# Editing a minibinder against dUTP diphosphatase

The target was dUTP diphosphatase from the Terrabacteria group: MRKFEIVQAYKDYDVLAPRRATKHSAGYDLASVEDIVIKPGEIKMIPTGLKALIPDNEVLFIYPRSSLGLKKGLMMSNGVGVVDADYYNNENNEGHIMVPLYNFSKENASVEKGERVAQGVFVGFQKTIDDDPEHKQRLGGFGSSDKKVEKIKL

The starting design was a 67-residue minibinder: MTPQERADNRRAIAGMKNVIEQHRVALRVHEAAYEAEGGAPRFNDVIAELREDIPEEEAYLRELEAL

Predicted structure:
Amino acid sequence: MRKFEIVQAYKDYDVLAPRRATKHSAGYDLASVEDIVIKPGEIKMIPTGLKALIPDNEVLFIYPRSSLGLKKGLMMSNGVGVVDADYYNNENNEGHIMVPLYNFSKENASVEKGERVAQGVFVGFQKTIDDDPEHKQRLGGFGSSDKKVEKIKL
Amino acid sequence: MTPQERADNRRAIAGMKNVIEQHRVALRVHEAAYEAEGGAPRFNDVIAELREDIPEEEAYLRELEAL
Repeated sequence: MRKFEIVQAYKDYDVLAPRRATKHSAGYDLASVEDIVIKPGEIKMIPTGLKALIPDNEVLFIYPRSSLGLKKGLMMSNGVGVVDADYYNNENNEGHIMVPLYNFSKENASVEKGERVAQGVFVGFQKTIDDDPEHKQRLGGFGSSDKKVEKIKL
Repeated sequence: MTPQERADNRRAIAGMKNVIEQHRVALRVHEAAYEAEGGAPRFNDVIAELREDIPEEEAYLRELEAL
């Protein structure tokens, strides 16, 4: 089953429910729940306030909206995002979906509350013939800490 | 160009290359999902958008590289 839910830390915020642009669009728009300024050369984690329940045979694939690079000089610092089913309700951050943005321009960039920064698409995936997962449950998602973003040197 | 302007330009070039690559990956992911689902129309709009946006981003990158 597929569902977006509000994480506990943001239950009292006006979190935008993700929507597809049209009946025939695969992508769900993900919006920031806060106003955030990203200085030149800085990486900020953009909180969506959401977690995703994902079927075991799918991932939520996350990529930046087209205008971020051209209009704001922003890119996702870790490449595209892949959210596994095991990320949901993990002990470290409850499965909170955050979008790490790097400002490669020479000016401050603003992300406004309610501004859509990324799209998420549910897609199927394949397994290797000798698949043998190491852990029963993901411990914290990509990276070592879900609330701290270390600077990535390009 | 001044040393600072050259550094800013190099950073912008690297940034735009990463943006383009992120969108190229997104395009291929959606194209693969489209095929795996038997040509599902739910991917049509996002694939068309990415196919239009990437050349625009590539054109901007070429402008930065020409400086």

Every structure and outcome here was computed rather than measured, with each effect judged by comparing how the predicted interfaces scored.

## The contacts around target Phe104 and Ala26

The first mutant changed binder arginine 11 to proline and arginine 42 to asparagine. In helix 1, Arg11 lay against target Phe104 and hydrogen-bonded to the backbone there and at Ser105. In helix 2, Arg42 bonded to the backbone of target Ala26 and Phe122. The pair ranked far lower than the start and was dropped. No reliable bound arrangement emerged. Proline may have disrupted the helix, and asparagine lacks arginine's reach, so either could have been responsible.

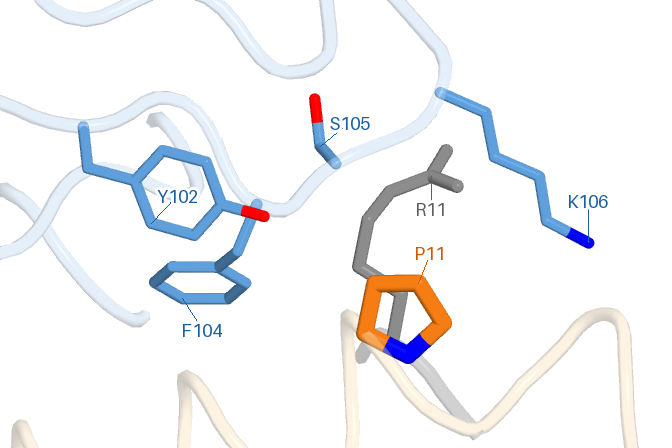
Arginine 11 to proline, with the old side chain in gray, the new one in orange, and target Tyr102, Phe104, Ser105 and Lys106 in blue. These views use one predicted model apiece and draw its polar contacts as dashes; the text goes by what most predictions agree on, which may be fewer bonds.

Next came binder alanine 12 to tyrosine and tyrosine 60 to histidine. Ala12, in helix 1, only grazed target Phe104, while Tyr60, in helix 2, rested on target Leu70. This mutant scored above the start and became the working design. Tyr12 now lay against target Phe104 and Ser105, and His60 kept the Leu70 contact. An aromatic ring covering more of the target loop is a plausible reason, though neither edit was tested alone.

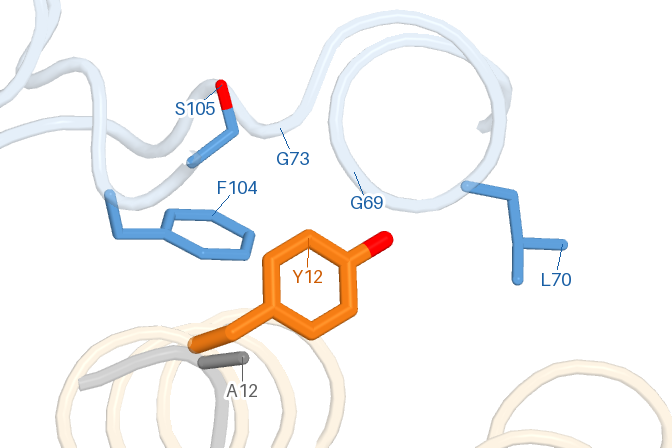
Alanine 12 to tyrosine, near target Leu70, Phe104 and Ser105.

Binder valine 19 to methionine was paired with phenylalanine 43 to glutamine. Val19 nestled among target Gly69, Met75 and Phe104, and Phe43 touched target Ala26. The combination was predicted to be severely damaging, and the binder could no longer be placed with confidence. Methionine may have been too long for valine's niche, or glutamine a poor substitute for a nonpolar ring.

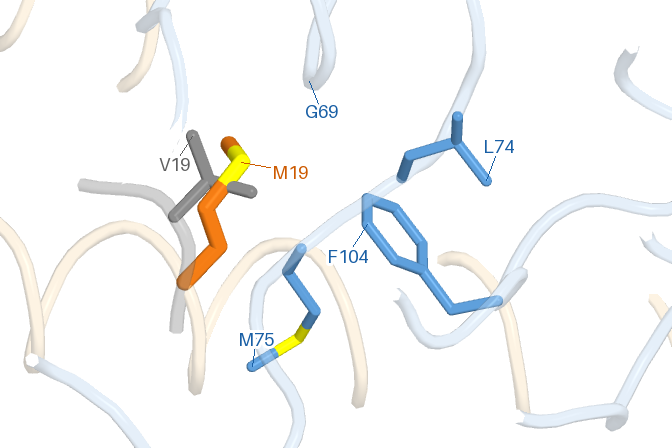
Valine 19 to methionine, among target Gly69, Leu74, Met75 and Phe104.

## The middle of helix 1 and the start of helix 2

In binder helix 1, asparagine 18 to tyrosine came with glutamine 22 to leucine. Asn18 leaned on target Met75, while Gln22 fitted against target Pro64, Gly79 and Val80 and hydrogen-bonded to the Met76 backbone. The mutant scored far below the working design, with no dependable model of the complex. A leucine side chain cannot make that hydrogen bond, and tyrosine might have crowded Met75.

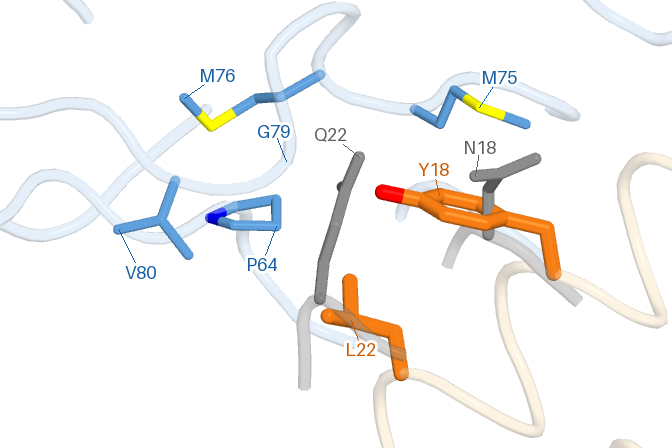
Glutamine 22 to leucine and asparagine 18 to tyrosine, with target Pro64, Met75, Met76, Gly79 and Val80.

Binder helix 2 then received valine 46 to lysine and glutamate 49 to asparagine. Val46 brushed target Tyr63 and Gln119, and Glu49 just reached Gln119. These edits were predicted to weaken binding sharply. The binder's position became uncertain, and such faint original contacts do not explain why. One possibility is that lysine brought a charge into a partly buried spot.

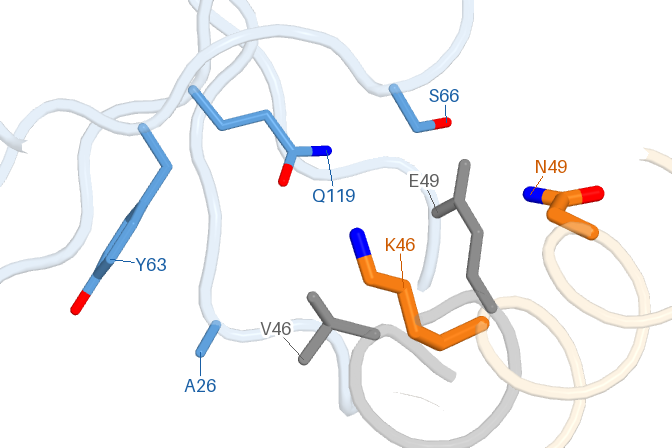
Valine 46 to lysine and glutamate 49 to asparagine, near target Tyr63 and Gln119.

Another mutant combined binder arginine 11 to glycine with aspartate 45 to asparagine. In the working design, Arg11 touched target Phe104 and bonded to the Ser105 backbone. Asp45 hydrogen-bonded to target Thr22 and lay against His24, sharing a backbone hydrogen bond with it. The result ranked much lower and yielded no trustworthy pose. Glycine removes the side chain and tends to loosen helices, while asparagine removes a negative charge, and both changes could have contributed.

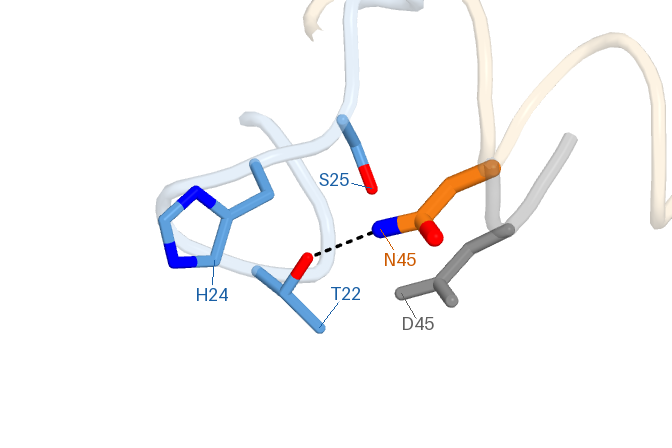
Aspartate 45 to asparagine, beside target Thr22, His24 and Ser25.

Binder asparagine 9 to histidine and glutamine 22 to glutamate followed. Asn9 had no lasting contact with the target, whereas Gln22 sat by target Pro64, Gly79 and Val80, bonded to the Met76 backbone. The pair was predicted to improve binding, and both edits joined the working design. His9 made no consistent contact either. Glu22 retained glutamine's contacts and also pressed against Met76. That makes it the likelier contributor, perhaps because it kept glutamine's shape while accepting hydrogen bonds more strongly, but its effect was not isolated.

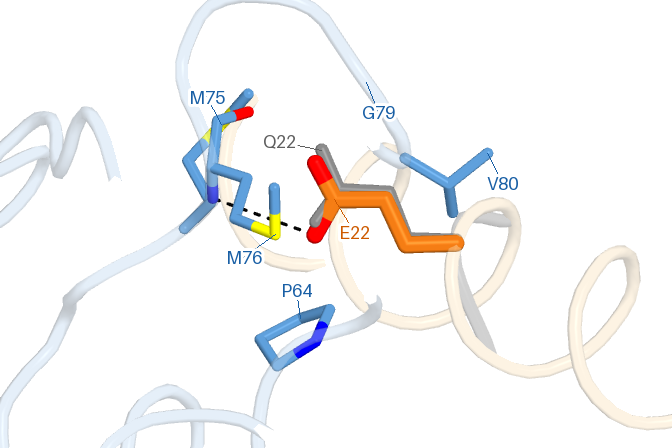
Glutamine 22 to glutamate, among target Pro64, Met75, Met76, Gly79 and Val80.

## Beside target Leu70 and Met75

The next edits were binder asparagine 18 to methionine, against target Met75, and glutamate 57 to leucine, against target Leu70. Together they scored far below the working design. Both new side chains kept those partners, but contacts elsewhere disappeared: binder His23 lost its hydrogen bond to target Pro64, binder Val29 left target Val123, and binder Asp45 lost its backbone bond to target His24. Matching nonpolar residues to nonpolar neighbors may have shifted the binder as a whole.

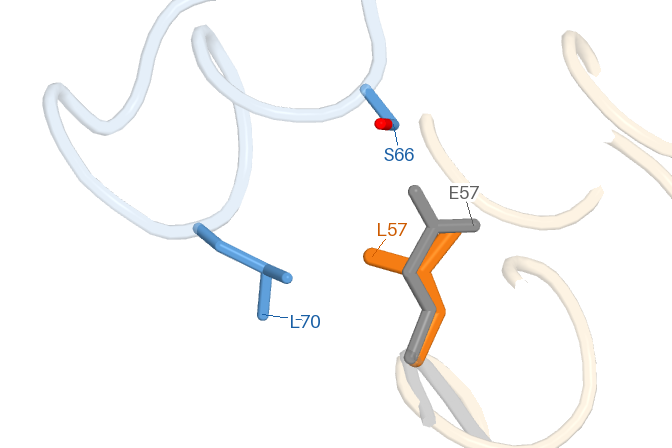
Glutamate 57 to leucine, beside target Ser66 and Leu70.

Binder glycine 15 to phenylalanine and leucine 50 to tyrosine put a ring on each helix. Gly15 had only skimmed target Met75 and Phe104, as Leu50 had target Tyr63. Predicted binding was greatly impaired, and no convincing complex formed. Light contact need not mean spare room, and either ring may have been too large for its site.

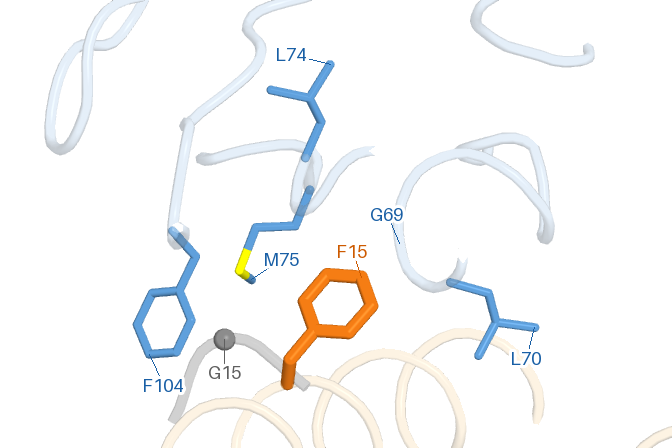
Glycine 15 to phenylalanine, near target Gly69, Leu70, Met75 and Phe104.

## The target loop at Thr22 and His24

Binder aspartate 45 to glutamate was tried alone, lengthening the residue that bonded to target Thr22 and His24. The edit was predicted to be tolerated, with no clear gain, so the working design kept aspartate. Glu45 held the Thr22 hydrogen bond but gave up the His24 contacts, suggesting that these mattered little.

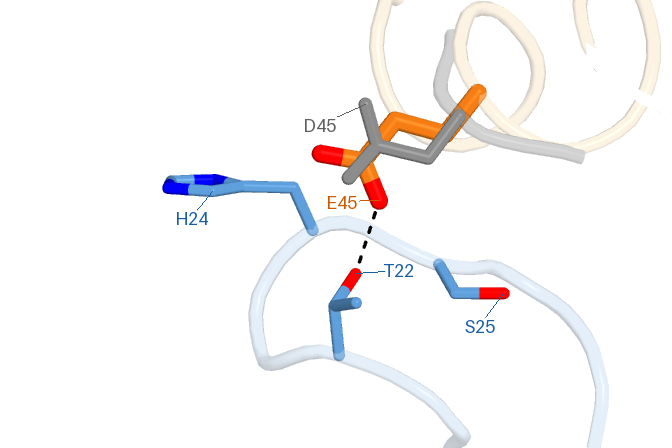
Aspartate 45 to glutamate, with target Thr22, His24 and Ser25.

Aspartate 45 to glutamate then returned with proline 41 to glutamate, at a binder position in glancing contact with target His24. This mutant ranked about level with the working design and was not adopted. Glu45 again bonded to target Thr22, and Glu41 hardly met His24. Position 41 probably lay too near the rim for the added charge to matter.

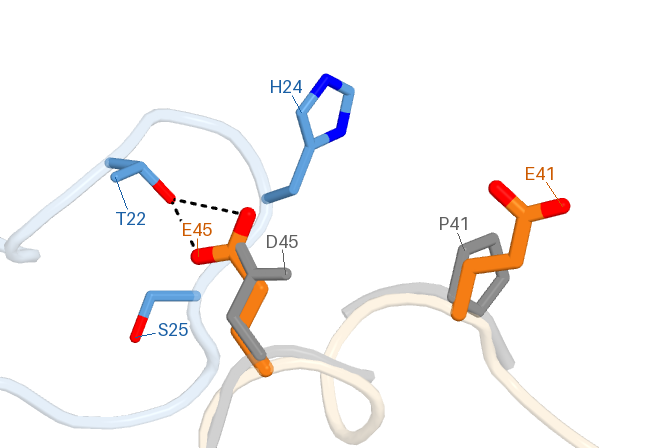
Aspartate 45 to glutamate and proline 41 to glutamate, by target Thr22, His24 and Ser25.

## Along the target's strands

In binder helix 1, glutamate 22 to lysine was combined with valine 29 to tyrosine. Glu22 occupied the site at the target Met76 backbone, and Val29 touched target Phe61 and Val123. The mutant ranked far lower, with no well-defined binding mode. Lysine's longer, positive side chain cannot accept a hydrogen bond as glutamate and glutamine can, and tyrosine may have overfilled valine's space.

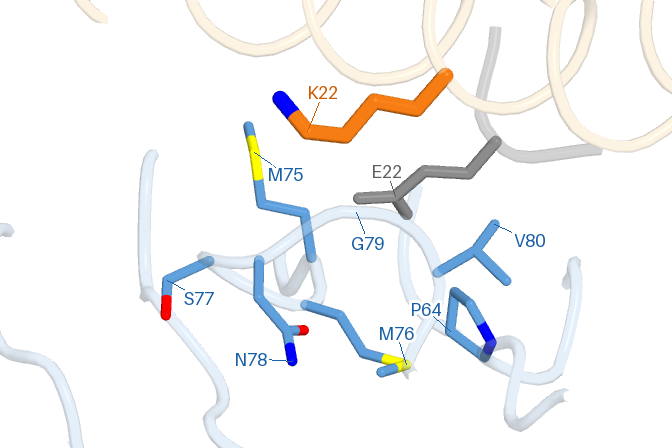
Glutamate 22 to lysine, with target Pro64 and the stretch from Met75 to Val80.

Binder valine 25 to tyrosine and alanine 33 to isoleucine altered the same helix. Val25 rested on target Phe61 and Val80, and Ala33 on target Val123. A large loss of binding was predicted, and the binder found no clear resting place. Small side chains probably let this helix lie close to the target's strands, so either larger one could have pushed it away.

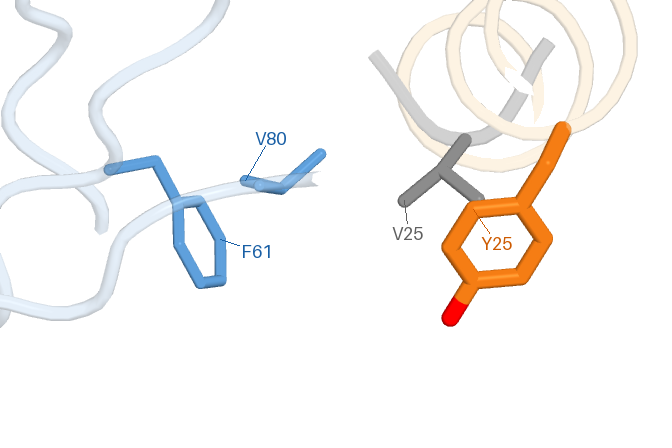
Valine 25 to tyrosine, beside target Phe61 and Val80.

Binder asparagine 18 to methionine, next to target Met75, was then tested by itself. It scored below the working design, though by less than when paired with leucine 57. Met18 still touched Met75, and the backbone bond between binder Asp45 and target His24 was lost. Because glutamate 45 had shed that bond harmlessly, the contacts do not explain the decline.

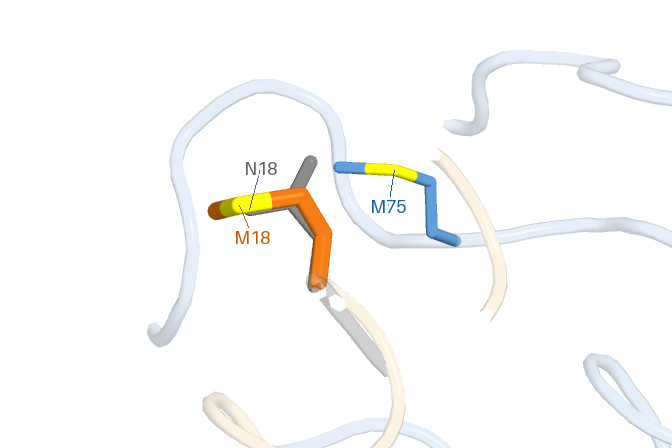
Asparagine 18 to methionine, next to target Met75.

The following mutant changed binder glutamate 22 back to glutamine, at target Met76, and glutamate 57 to leucine, at target Leu70. It was predicted to weaken binding. Gln22 kept the Met76 hydrogen bond and the Gly79 contact but no longer fitted closely against Pro64, Met76 or Val80, while Leu57 stayed on Leu70. Binder His23 gained a bond to the target Ser66 backbone, binder Val29 left target Val123, and binder Asp45 lost its bond to target His24. A looser fit at position 22 could account for the result, but so could Leu57, which had also appeared to do harm alongside Met18.

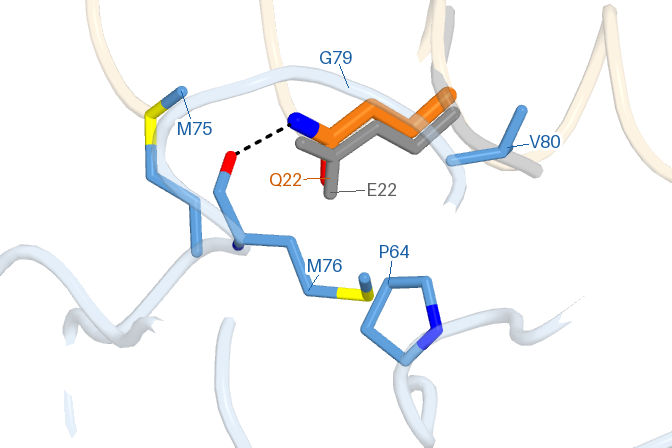
Glutamate 22 to glutamine, among target Pro64, Met75, Met76, Gly79 and Val80.

## Around target Tyr63 and Val121

Binder histidine 30 to isoleucine replaced a helix 1 residue lying against target Tyr63 and Val121. This single edit ranked far higher and entered the working design. Ile30 touched only Tyr63, but binder Phe43 now reached target Val121, and binder Leu50 settled onto Tyr63. Binder Val25 and Val29 parted from target Val80 and Val123, respectively, and binder Asp45 lost its backbone bond to target His24. Replacing a polar ring with a branched hydrocarbon probably let both helices close into a better nonpolar cluster around Tyr63.

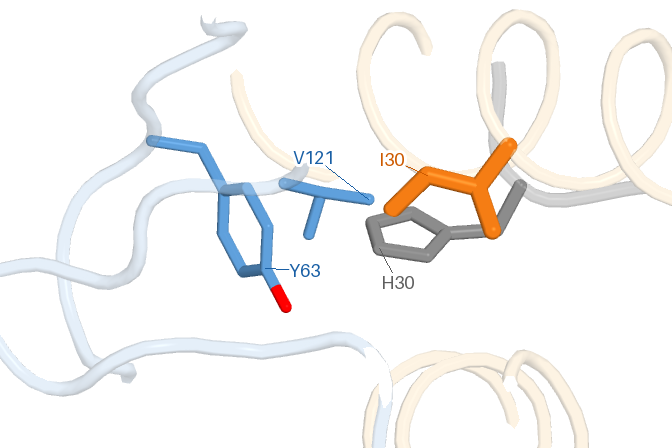
Histidine 30 to isoleucine, with target Tyr63 and Val121.

Binder asparagine 18 to valine came with phenylalanine 43 to asparagine. Asn18 touched target Met75, and Phe43 spanned target Ala26 and Val121. The pair ranked lower and was set aside. Val18 kept the Met75 contact, but Asn43 had no stable partner on the target. Binder Ile30 moved from target Tyr63 to Val121, binder Tyr34 and Val46 picked up target Ala26 and Tyr63, and binder Arg42 lost its bonds to target Ala26 and Phe122. Removing the ring plausibly rearranged the cluster, although Val18 may share the blame.

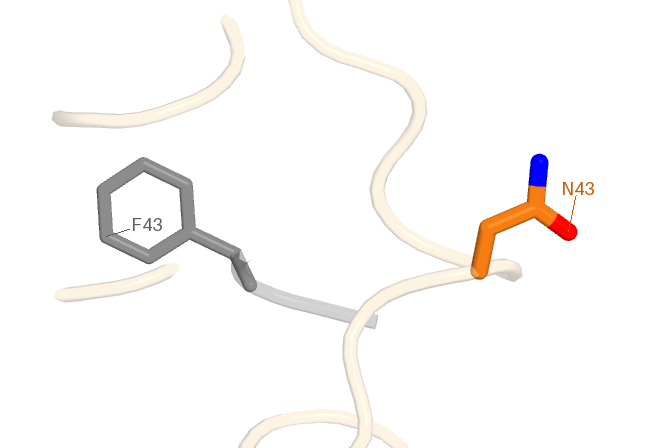
Phenylalanine 43 to asparagine, with the old binder laid onto the new pose and no target residue close enough to be drawn.

## What this target wants from a binder

The best design overall carried asparagine 9 to histidine, alanine 12 to tyrosine, glutamine 22 to glutamate, histidine 30 to isoleucine and tyrosine 60 to histidine. It ranked far above the start, and its interface was predicted with confidence.

Its sequence was: MTPQERADHRRYIAGMKNVIEEHRVALRVIEAAYEAEGGAPRFNDVIAELREDIPEEEAHLRELEAL

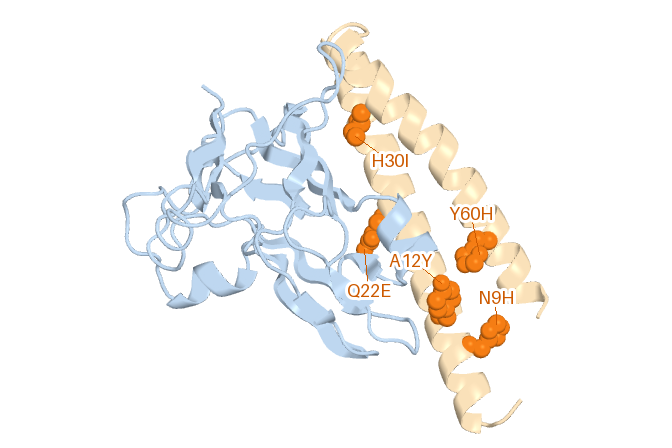
The whole final complex, with the target in pale blue, the binder in pale orange and the side chains that differ from the start as orange spheres.

The predictions favor, most clearly, nonpolar side chains around target Tyr63 and Val121: isoleucine at binder position 30, supported by Phe43 and Leu50. They also favor glutamate at binder position 22, bonded to the target Met76 backbone, and tyrosine at 12, joining binder Arg11, Met16 and Val19 around target Phe104. Each of those two edits arrived with a partner, so its individual worth is less certain.

Polar contacts completed the modelled interface. Binder Arg11, His23 and Arg42 bonded to the target backbone, and binder Asp53 to target Ser66. Either aspartate or glutamate at binder position 45 served target Thr22, while binder Glu56, Glu57 and His60 lined target Leu70.

The predictions argue against methionine in place of binder Asn18 and, less directly, leucine in place of Glu57. On the evidence of paired edits, they also disfavor giving up the binder's Arg11, Arg42 or Phe43, putting leucine or lysine at 22, or putting lysine at 46. Where helix 1 runs close to the target, at positions 15, 19, 25, 29 and 33, they favor keeping the residues small.